# Substitutions in a nanobody designed against an ASCH protein

The target is an ASC-1-like (ASCH) protein from Actinomycetes.

Target sequence: MNLYRRYFDLVAAGRKTVEVRVQYPSLRDLAAGRYLRFACGQDECLVRVVRVARYTSFEEMLDAEGPARVDPDASREEQLSSIRGIYGPEKEALGVLAIEIERVAA

Starting nanobody, numbered sequentially along the chain: QVQLQESGGGLVQPGGSLRLSCAASGDIDSLFIMGWYRQSPGKQRELVATIIRDGGAVHVYSVKGRFTISRENAKNAWYLQMNSLKPEDTGVYYCHAEDSDRRESWGQGTQVTVSS

Folding the sequences together gives this model.
Amino acid sequence: MNLYRRYFDLVAAGRKTVEVRVQYPSLRDLAAGRYLRFACGQDECLVRVVRVARYTSFEEMLDAEGPARVDPDASREEQLSSIRGIYGPEKEALGVLAIEIERVAA
Amino acid sequence: QVQLQESGGGLVQPGGSLRLSCAASGDIDSLFIMGWYRQSPGKQRELVATIIRDGGAVHVYSVKGRFTISRENAKNAWYLQMNSLKPEDTGVYYCHAEDSDRRESWGQGTQVTVSS
């Protein structure tokens, strides 16, 4: 899975423990115990899925998961604005997916 | 390809101000996330601030209230206004951009030195 640079760096440093997606059909079967490979440019890191949670909105997800687990460098309001800028209003209507992850040691 | 060029770095006293500029050229229509990173000697490159074309800005904790990222869509440029500069802000500042396909581009860097 590809990440924007700032989110990739946070995952790679172990500072971001929750990844946010919309509920695309391709993510329907994502479950705890699965491994994901994140990439940005030439950099890669491996994570294990710990938990998958579903929400109806980004606001609900951030309130339930905690903003610092999603992005420790941004306030709740900054995160909400950024996530909605990335997906746009129509994609939020698909539903929100919170993916709790842990770094797999190299 | 997108090419990025920084300007506005220099030597400044503690408490002073600088404004960095990043100009983008090339295949600029797809630019989506624009930002600034910095690297001090012997340290890893770190985020300073980002702005999303259709979203808000993020400033890391160490610069909130002192630095402001902004963009000028008509010029394909973004800026970092740096106020109340401290010696720990010294480093090479890189502009950075990503398109909606998550392809990234980096500038060459501009030196900022905060010293008496």
């Amino acid at each position: 899975m590809n990440l924007y640079r700032r989110y990739f760096d946070l995952v790679a440093a172990g500072r971001k423990t929750v990844e946010v997606r919309v509920q695309y059909p391709s993510l329907r079967d994502l479950a705890a115990g699965r491994y994901l490979r994140f990439a940005c440019g030439q950099d890669e890191c491996l994570v294990r899925v710990v938990r998958v949670a579903r929400y109806t909105s980004f606001e609900e997800m951030l309130d339930a998961e905690g903003p610092a687990r999603v992005d420790p460098d941004a306030s709740r309001e900054e995160q909400l604005s950024s996530i909605r800028g990335i997906y746009g209003p129509e994609k939020e209507a698909l539903g929100v997916l919170a993916i709790e992850i842990e770094r797999v040691a190299a | 390809q997108v090419q990025l060029q920084e300007s506005g770095g220099g030597l400044v006293q503690p408490g002073g101000s600088l404004r960095l500029s990043c100009a983008a050229s090339g295949d600029i229509d797809s630019l989506f996330i624009m930002g600034w990173y910095r690297q001090s000697p012997g340290k890893q490159r770190e985020l300073v601030a980002t702005i999303i074309r259709d979203g808000g800005a993020v400033h890391v904790y160490s610069v909130k209230g002192r630095f402001t990222i902004s963009r000028e869509n008509a010029k394909n440029a973004w800026y970092l206004q740096m106020n109340s500069l401290k010696p720990e802000d010294t480093g090479v500042y890189y502009c950075h951009a990503e398109d909606s396909d998550r392809r990234e581009s980096w500038g060459q860097g501009t030196q900022v030195t905060v010293s008496s």

Every structure here is predicted, and each verdict on binding comes from scoring the modelled interface rather than from measurement.

1. What happens when I33N puts a polar side chain into the nanobody's CDR1? Prediction: the substitution is expected to reduce affinity sharply, so the starting design remains the current lead. Both isoleucine and asparagine rest against target Y4. Since the contact survives, the likely difference is its quality: a small amide offers an aromatic ring less nonpolar surface and is costly to remove from water.

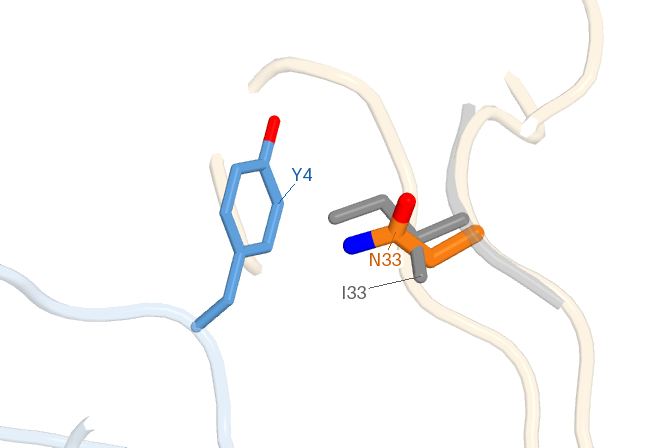
I33N beside target Y4, with the old side chain in gray, the new one in orange and target residues in blue. Here and below, any dashes link polar atoms that lie close in one sampled model; a bond that most other predictions lack is treated as absent in the text.

2. How does methionine fare at the same position, as I33M? Prediction: this variant is superior by the score and becomes the current lead. M33 keeps the contact with target Y4, and the neighboring binder residue F32 now also reaches target G85. A flexible, nonpolar chain may settle against the ring more comfortably than branched isoleucine does.

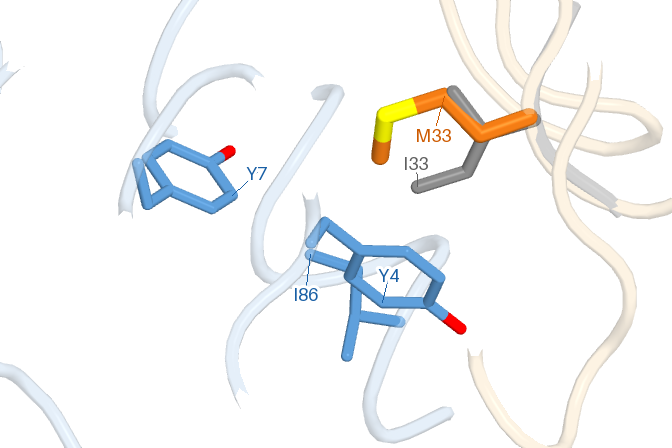
I33M with target Y4, Y7 and I86.

3. What does G56L do in CDR2? Prediction: it is expected to reduce affinity and is not kept. The glycine backbone forms a hydrogen bond to target S81, whereas leucine only leans on that residue. Binder I52 also loses target I86, and binder Y61 loses target D73. A purely nonpolar contact seems a poor exchange for a hydrogen bond here.

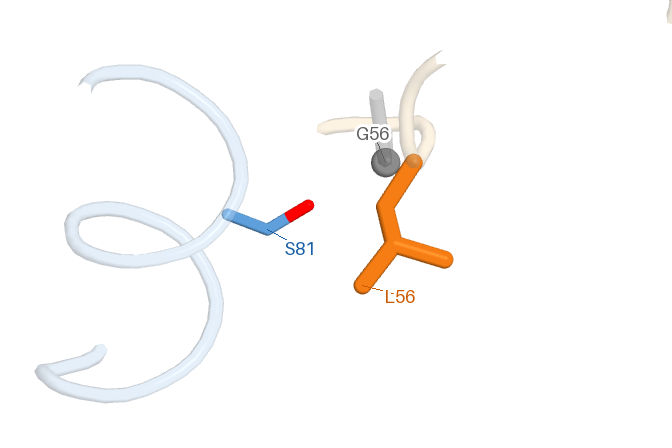
G56L with target S81.

4. How does the nanobody respond to R102G in CDR3? Prediction: the variant is far inferior by the score, and the current lead stands. Arginine lies along target N2, L3 and Y4 and hydrogen-bonds to the N2 backbone. With glycine, the model finds no reliable binding arrangement. This suggests that a substantial side chain at 102 anchors the loop on the target's N-terminal stretch.

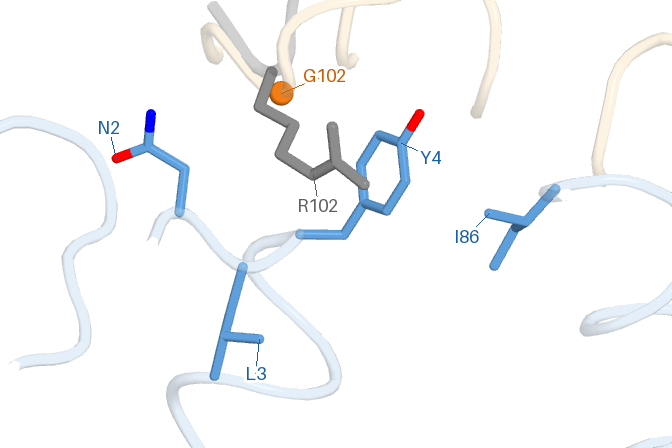
R102G overlaid on the earlier design's pose, with target N2, L3, Y4 and I86.

5. What if R102G comes together with F32D in CDR1 and V58L in CDR2? Prediction: a large drop in affinity is expected, and none of them is kept. In the current lead, F32 touches target Y4, G85 and I86, while V58 touches target R6, A74 and E78. The variant cannot be placed with confidence. Because R102G does that alone, we learn little about the other substitutions.

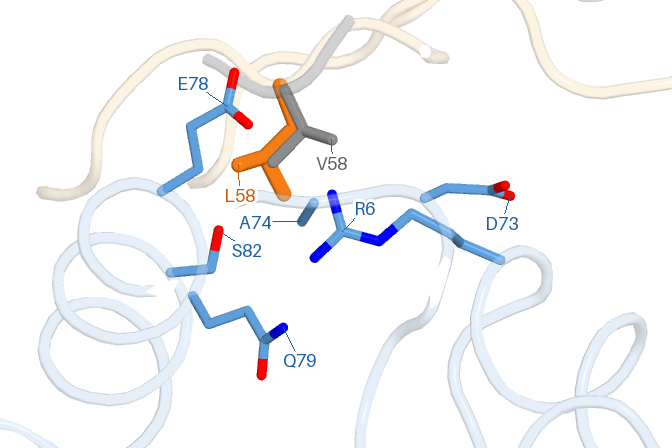
V58L overlaid on the earlier design's pose, with target R6, D73, A74, E78, Q79 and S82.

6. How do M33L, V58H and E98F, one in each CDR, work together? Prediction: by the score they are far inferior, so the current lead is unchanged. Binder E98 sits against target Y4 and R5 and hydrogen-bonds to the R5 backbone, which a phenylalanine side chain cannot do. That is one possible cause, but the variant's placement is uncertain, and the changes at 33 and 58 could matter as much.

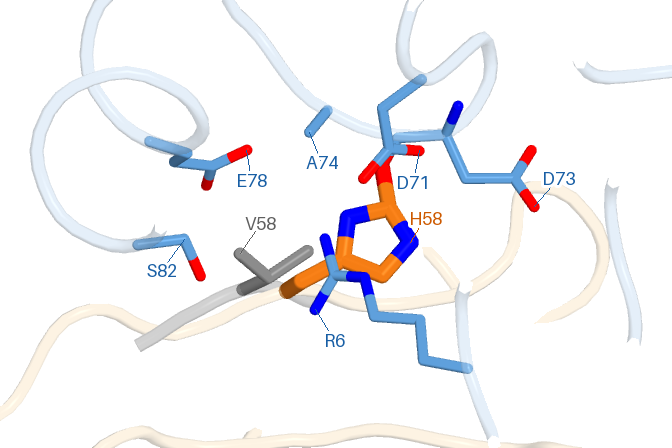
V58H with target R6, D71, D73, A74, E78 and S82.

7. What follows from F32L, T50E and R102M, again spread across the CDRs? Prediction: the set is expected to reduce affinity greatly and is discarded. It replaces binder T50, which hydrogen-bonds to target R6, along with two residues that flank target Y4. Glutamate might seem a natural partner for R6, but no dependable complex emerges, and the individual effects cannot be separated.

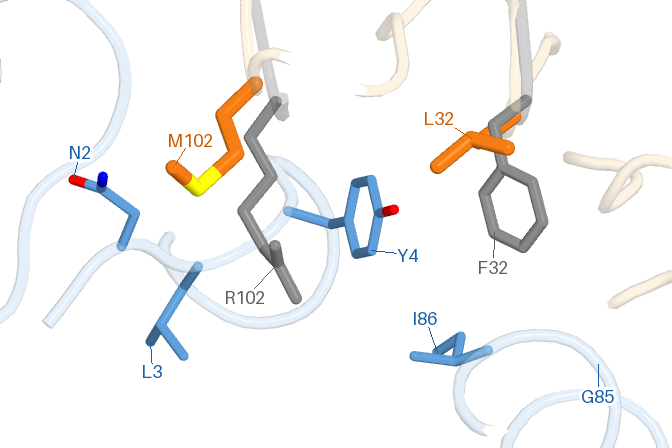
R102M and F32L overlaid on the earlier design's pose, with target N2, L3, Y4, G85 and I86.

8. What is the effect of a smaller, polar residue in CDR2, with I52S? Prediction: the variant is far inferior by the score and is set aside. Isoleucine nestles against S82 and I86 on a target helix, while serine makes no consistent contact with the target. It is probably too short and too polar to fill that space.

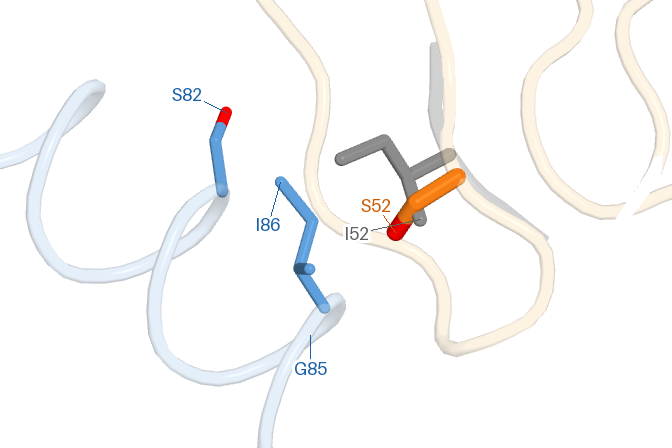
I52S with target S82, G85 and I86.

9. What happens with G56R and V58S in CDR2, plus E98Q in CDR3? Prediction: together they are expected to enhance affinity, and this variant becomes the current lead. Binder R56 hydrogen-bonds to the backbone of target S81 and lies against S81 and G85. Binder S58 replaces valine's nonpolar contacts with hydrogen bonds to target R6 and E78. Binder Q98 retains the bond to the target's R5 backbone and adds one to the L3 backbone, which suits an amide that can both donate and accept. Nearby packing shifts too, with binder I52 moving from target S82 and I86 to G85. The added hydrogen bonds plausibly explain the gain, though no single substitution can be credited.

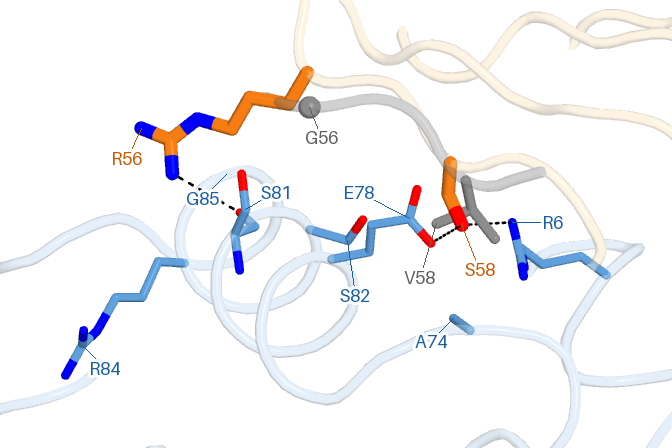
V58S and G56R with target R6, A74, E78, S81, S82, R84 and G85.

10. What about H96Y, D99L and R102E, all in CDR3? Prediction: affinity is expected to fall steeply, and the current lead stays. Before the change, H96 contacts target R5, D99 only grazes target Y4, and R102 covers target N2 through Y4. Afterward, the model has no trustworthy placement. Shortening residue 102 and reversing its charge may contribute, but its companions could too.

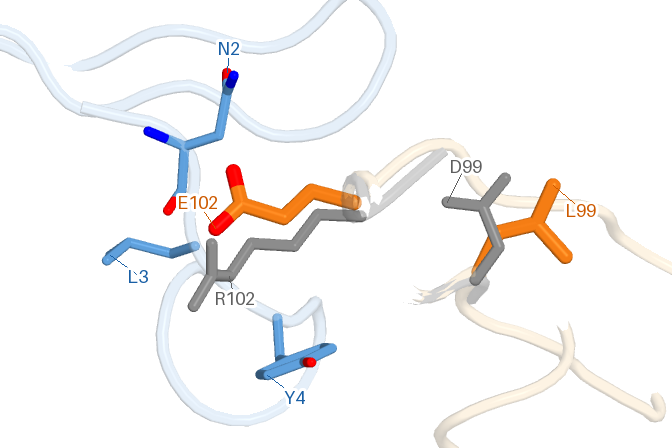
R102E and D99L overlaid on the earlier design's pose, with target N2, L3 and Y4.

11. How does A57G in CDR2 fare alongside D99N and R102K in CDR3? Prediction: the variant is about level by the score, so it does not replace the current lead. Binder positions 57 and 99 remain marginal, brushing target E78 and Y4 respectively. Lysine preserves arginine's contacts with target N2, L3 and Y4, although binder S58 loses its hydrogen bond to target E78. Another long, positive side chain appears acceptable at 102.

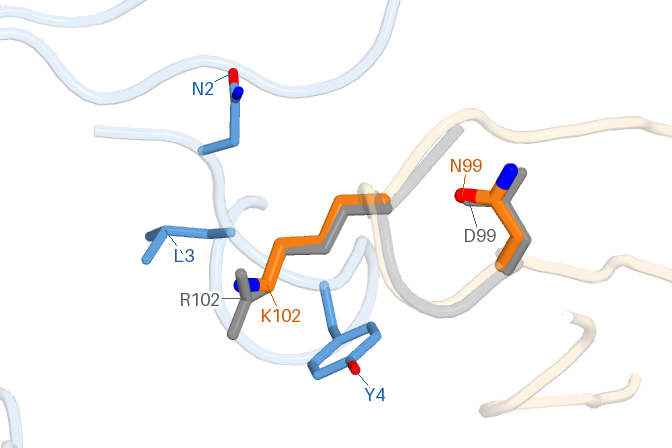
R102K and D99N with target N2, L3 and Y4.

12. What results from F32V, D54N and Q98N, one in each CDR? Prediction: this combination is superior by the score and is carried forward as the current lead. Binder V32 keeps phenylalanine's contacts with target Y4 and I86. Where D54 only skimmed target G85, N54 rests on it and hydrogen-bonds to the target's S81 backbone, a bond that binder R56 gives up. An amide can donate to a backbone carbonyl, as aspartate cannot. Binder N98 loses the bond to target L3 but keeps the one to R5. Binder I52 regains target S82 and I86, while M33 trades target I86 for Y7. The benefit may lie in this overall refitting, as no substitution is tested alone.

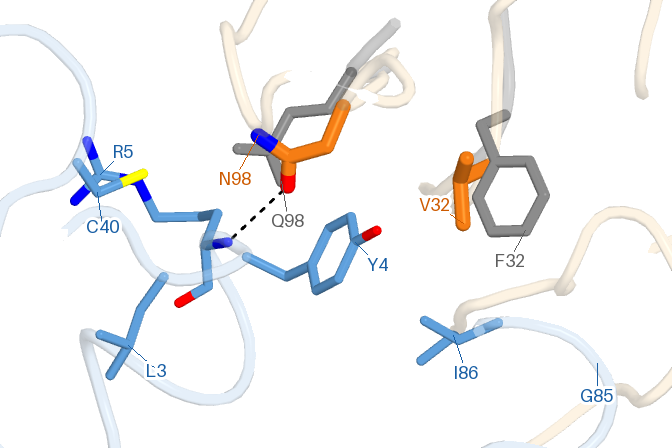
Q98N and F32V with target L3, Y4, R5, C40, G85 and I86.

13. How does an aromatic ring compare in CDR3, with R102Y? Prediction: the substitution is expected to reduce affinity and is not adopted. Tyrosine still covers target N2, L3 and Y4, but lacks the hydrogen bond that arginine makes to target Y87 in the current lead. Binder E104 also loses target C40. Removing a positive charge near target R21 might have helped, yet the lost contacts seem to outweigh any relief.

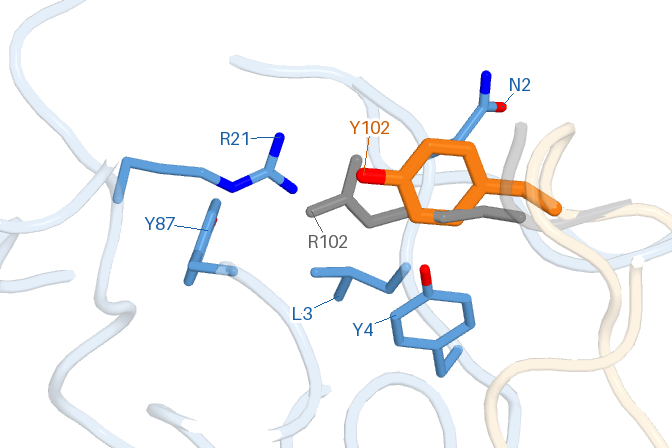
R102Y with target N2, L3, Y4, R21 and Y87.

14. What if R102E is combined with I52T and R56T in CDR2? Prediction: the score marks this variant as far inferior, leaving the current lead in place. Glutamate could in principle attract target R21, but no convincing complex forms. The substitutions also shrink I52, which touches target S82, G85 and I86, and R56, which hydrogen-bonds to target S81. Both ends of the interface change at once, so the cause is unresolved.

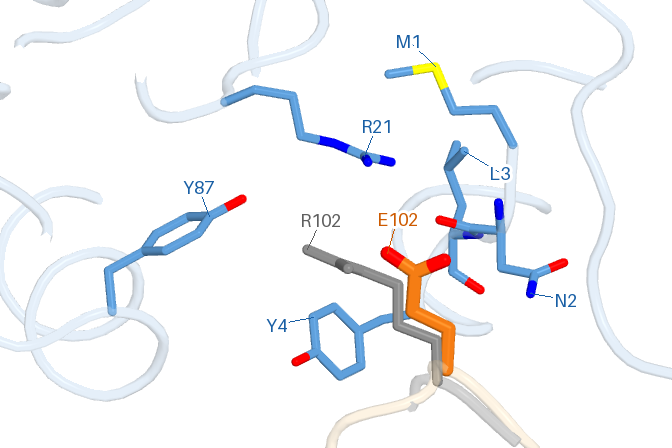
R102E overlaid on the earlier design's pose, with target M1, N2, L3, Y4, R21 and Y87.

15. What do R53Q and S58T in CDR2 do together with E104D in CDR3? Prediction: they are expected to reduce affinity markedly and are not retained. Binder R53 hydrogen-bonds to the backbone of target G85 and I86, whereas glutamine reaches only G85. T58 loses serine's hydrogen bond to target R6. The shorter D104 keeps the salt bridge with target R5 but leaves C40 and G41. Binder I52 also slips off target I86. These modest losses probably add up.

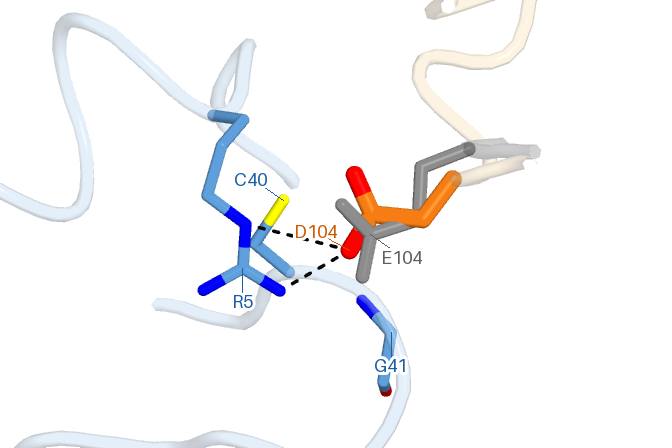
E104D with target R5, C40 and G41.

16. How does R53K in CDR2 fare with R102P and E104P in CDR3? Prediction: the variant is far inferior by the score and is dropped. Its position on the target is uncertain. Proline can supply neither the salt bridge from 104 to target R5 nor the hydrogen bond from 102 to target Y87, and it may distort the loop. The effect of lysine at 53 cannot be judged separately.

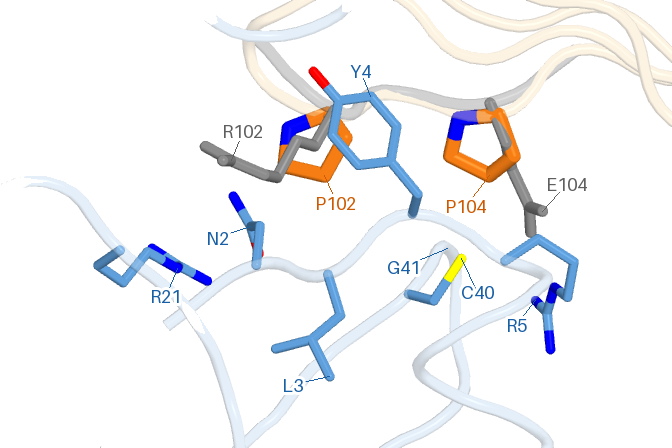
R102P and E104P overlaid on the earlier design's pose, with target N2, L3, Y4, R5, R21, C40 and G41.

17. What does a larger side chain do in CDR2, as I52F? Prediction: lower affinity is expected, so the current lead holds. Phenylalanine keeps target S82 but loses G85 and I86, and binder R56 shifts from target S82 to E78. The flat ring seems to fit this helix surface less well than isoleucine.

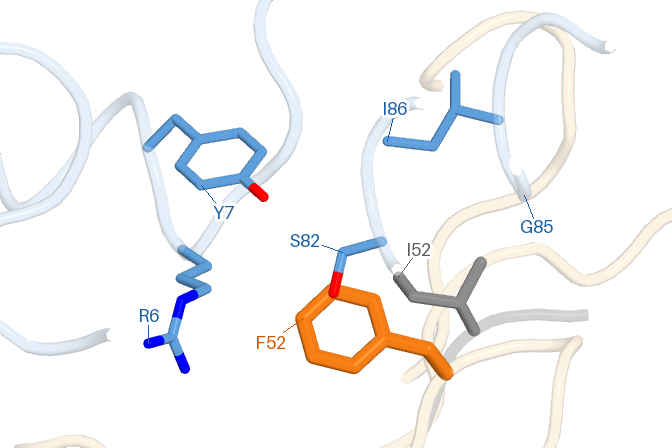
I52F with target R6, Y7, S82, G85 and I86.

18. And what of I52L, which keeps the size but moves the branch? Prediction: it is far inferior by the score and is not kept. Leucine touches target S82 and G85 but misses I86. Binder V32 loses target I86 as well, and binder R53 loses its hydrogen bonds to the G85 and I86 backbone. Isoleucine's particular shape apparently helps hold its neighbors in position.

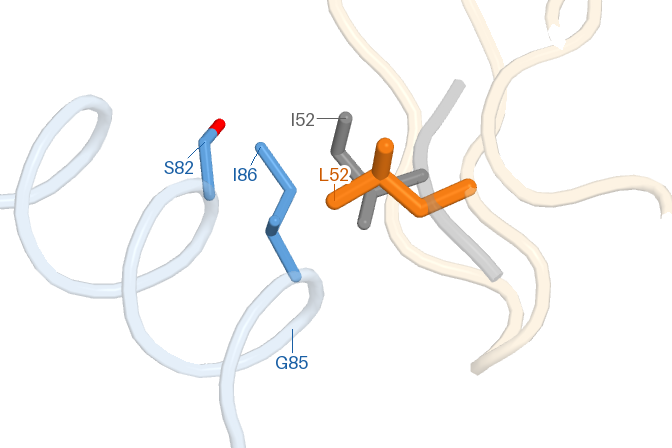
I52L with target S82, G85 and I86.

The best design overall is variant 12, which carries F32V, I33M, D54N, G56R, V58S and E98N relative to the start. It is far superior to the starting nanobody by the score, and its interface is modelled with confidence.

Final sequence: QVQLQESGGGLVQPGGSLRLSCAASGDIDSLVMMGWYRQSPGKQRELVATIIRNGRASHVYSVKGRFTISRENAKNAWYLQMNSLKPEDTGVYYCHANDSDRRESWGQGTQVTVSS

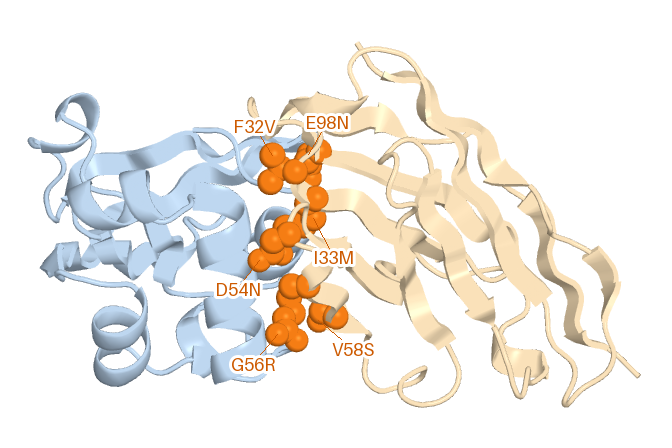
The final complex, with the target in pale blue, the binder in pale orange and side chains that differ from the start as orange spheres.

The predictions favor a binder that holds both the target's N2 to Y7 stretch and its helix around S81 to I86. Against target Y4, they favor nonpolar residues at binder 32 and 33, especially methionine at 33, and a long, positive side chain at 102. Target R5 is met by a salt bridge from binder E104, a backbone hydrogen bond from an amide at 98, and packing from Y37, H96 and W106. Target R6 pairs with small hydroxyl residues, binder T50 and S58. On the helix, the preferred arrangement is isoleucine at binder 52, surrounded by hydrogen-bond donors at 53, 54 and 56, although the support for 53, 54, 58, 98 and 104 comes only from combined substitutions and modelled contacts.

The clearest things to avoid, by these predictions, are asparagine at binder 33, leucine at 56, glycine or tyrosine at 102, and any change of size or shape at 52, even to leucine.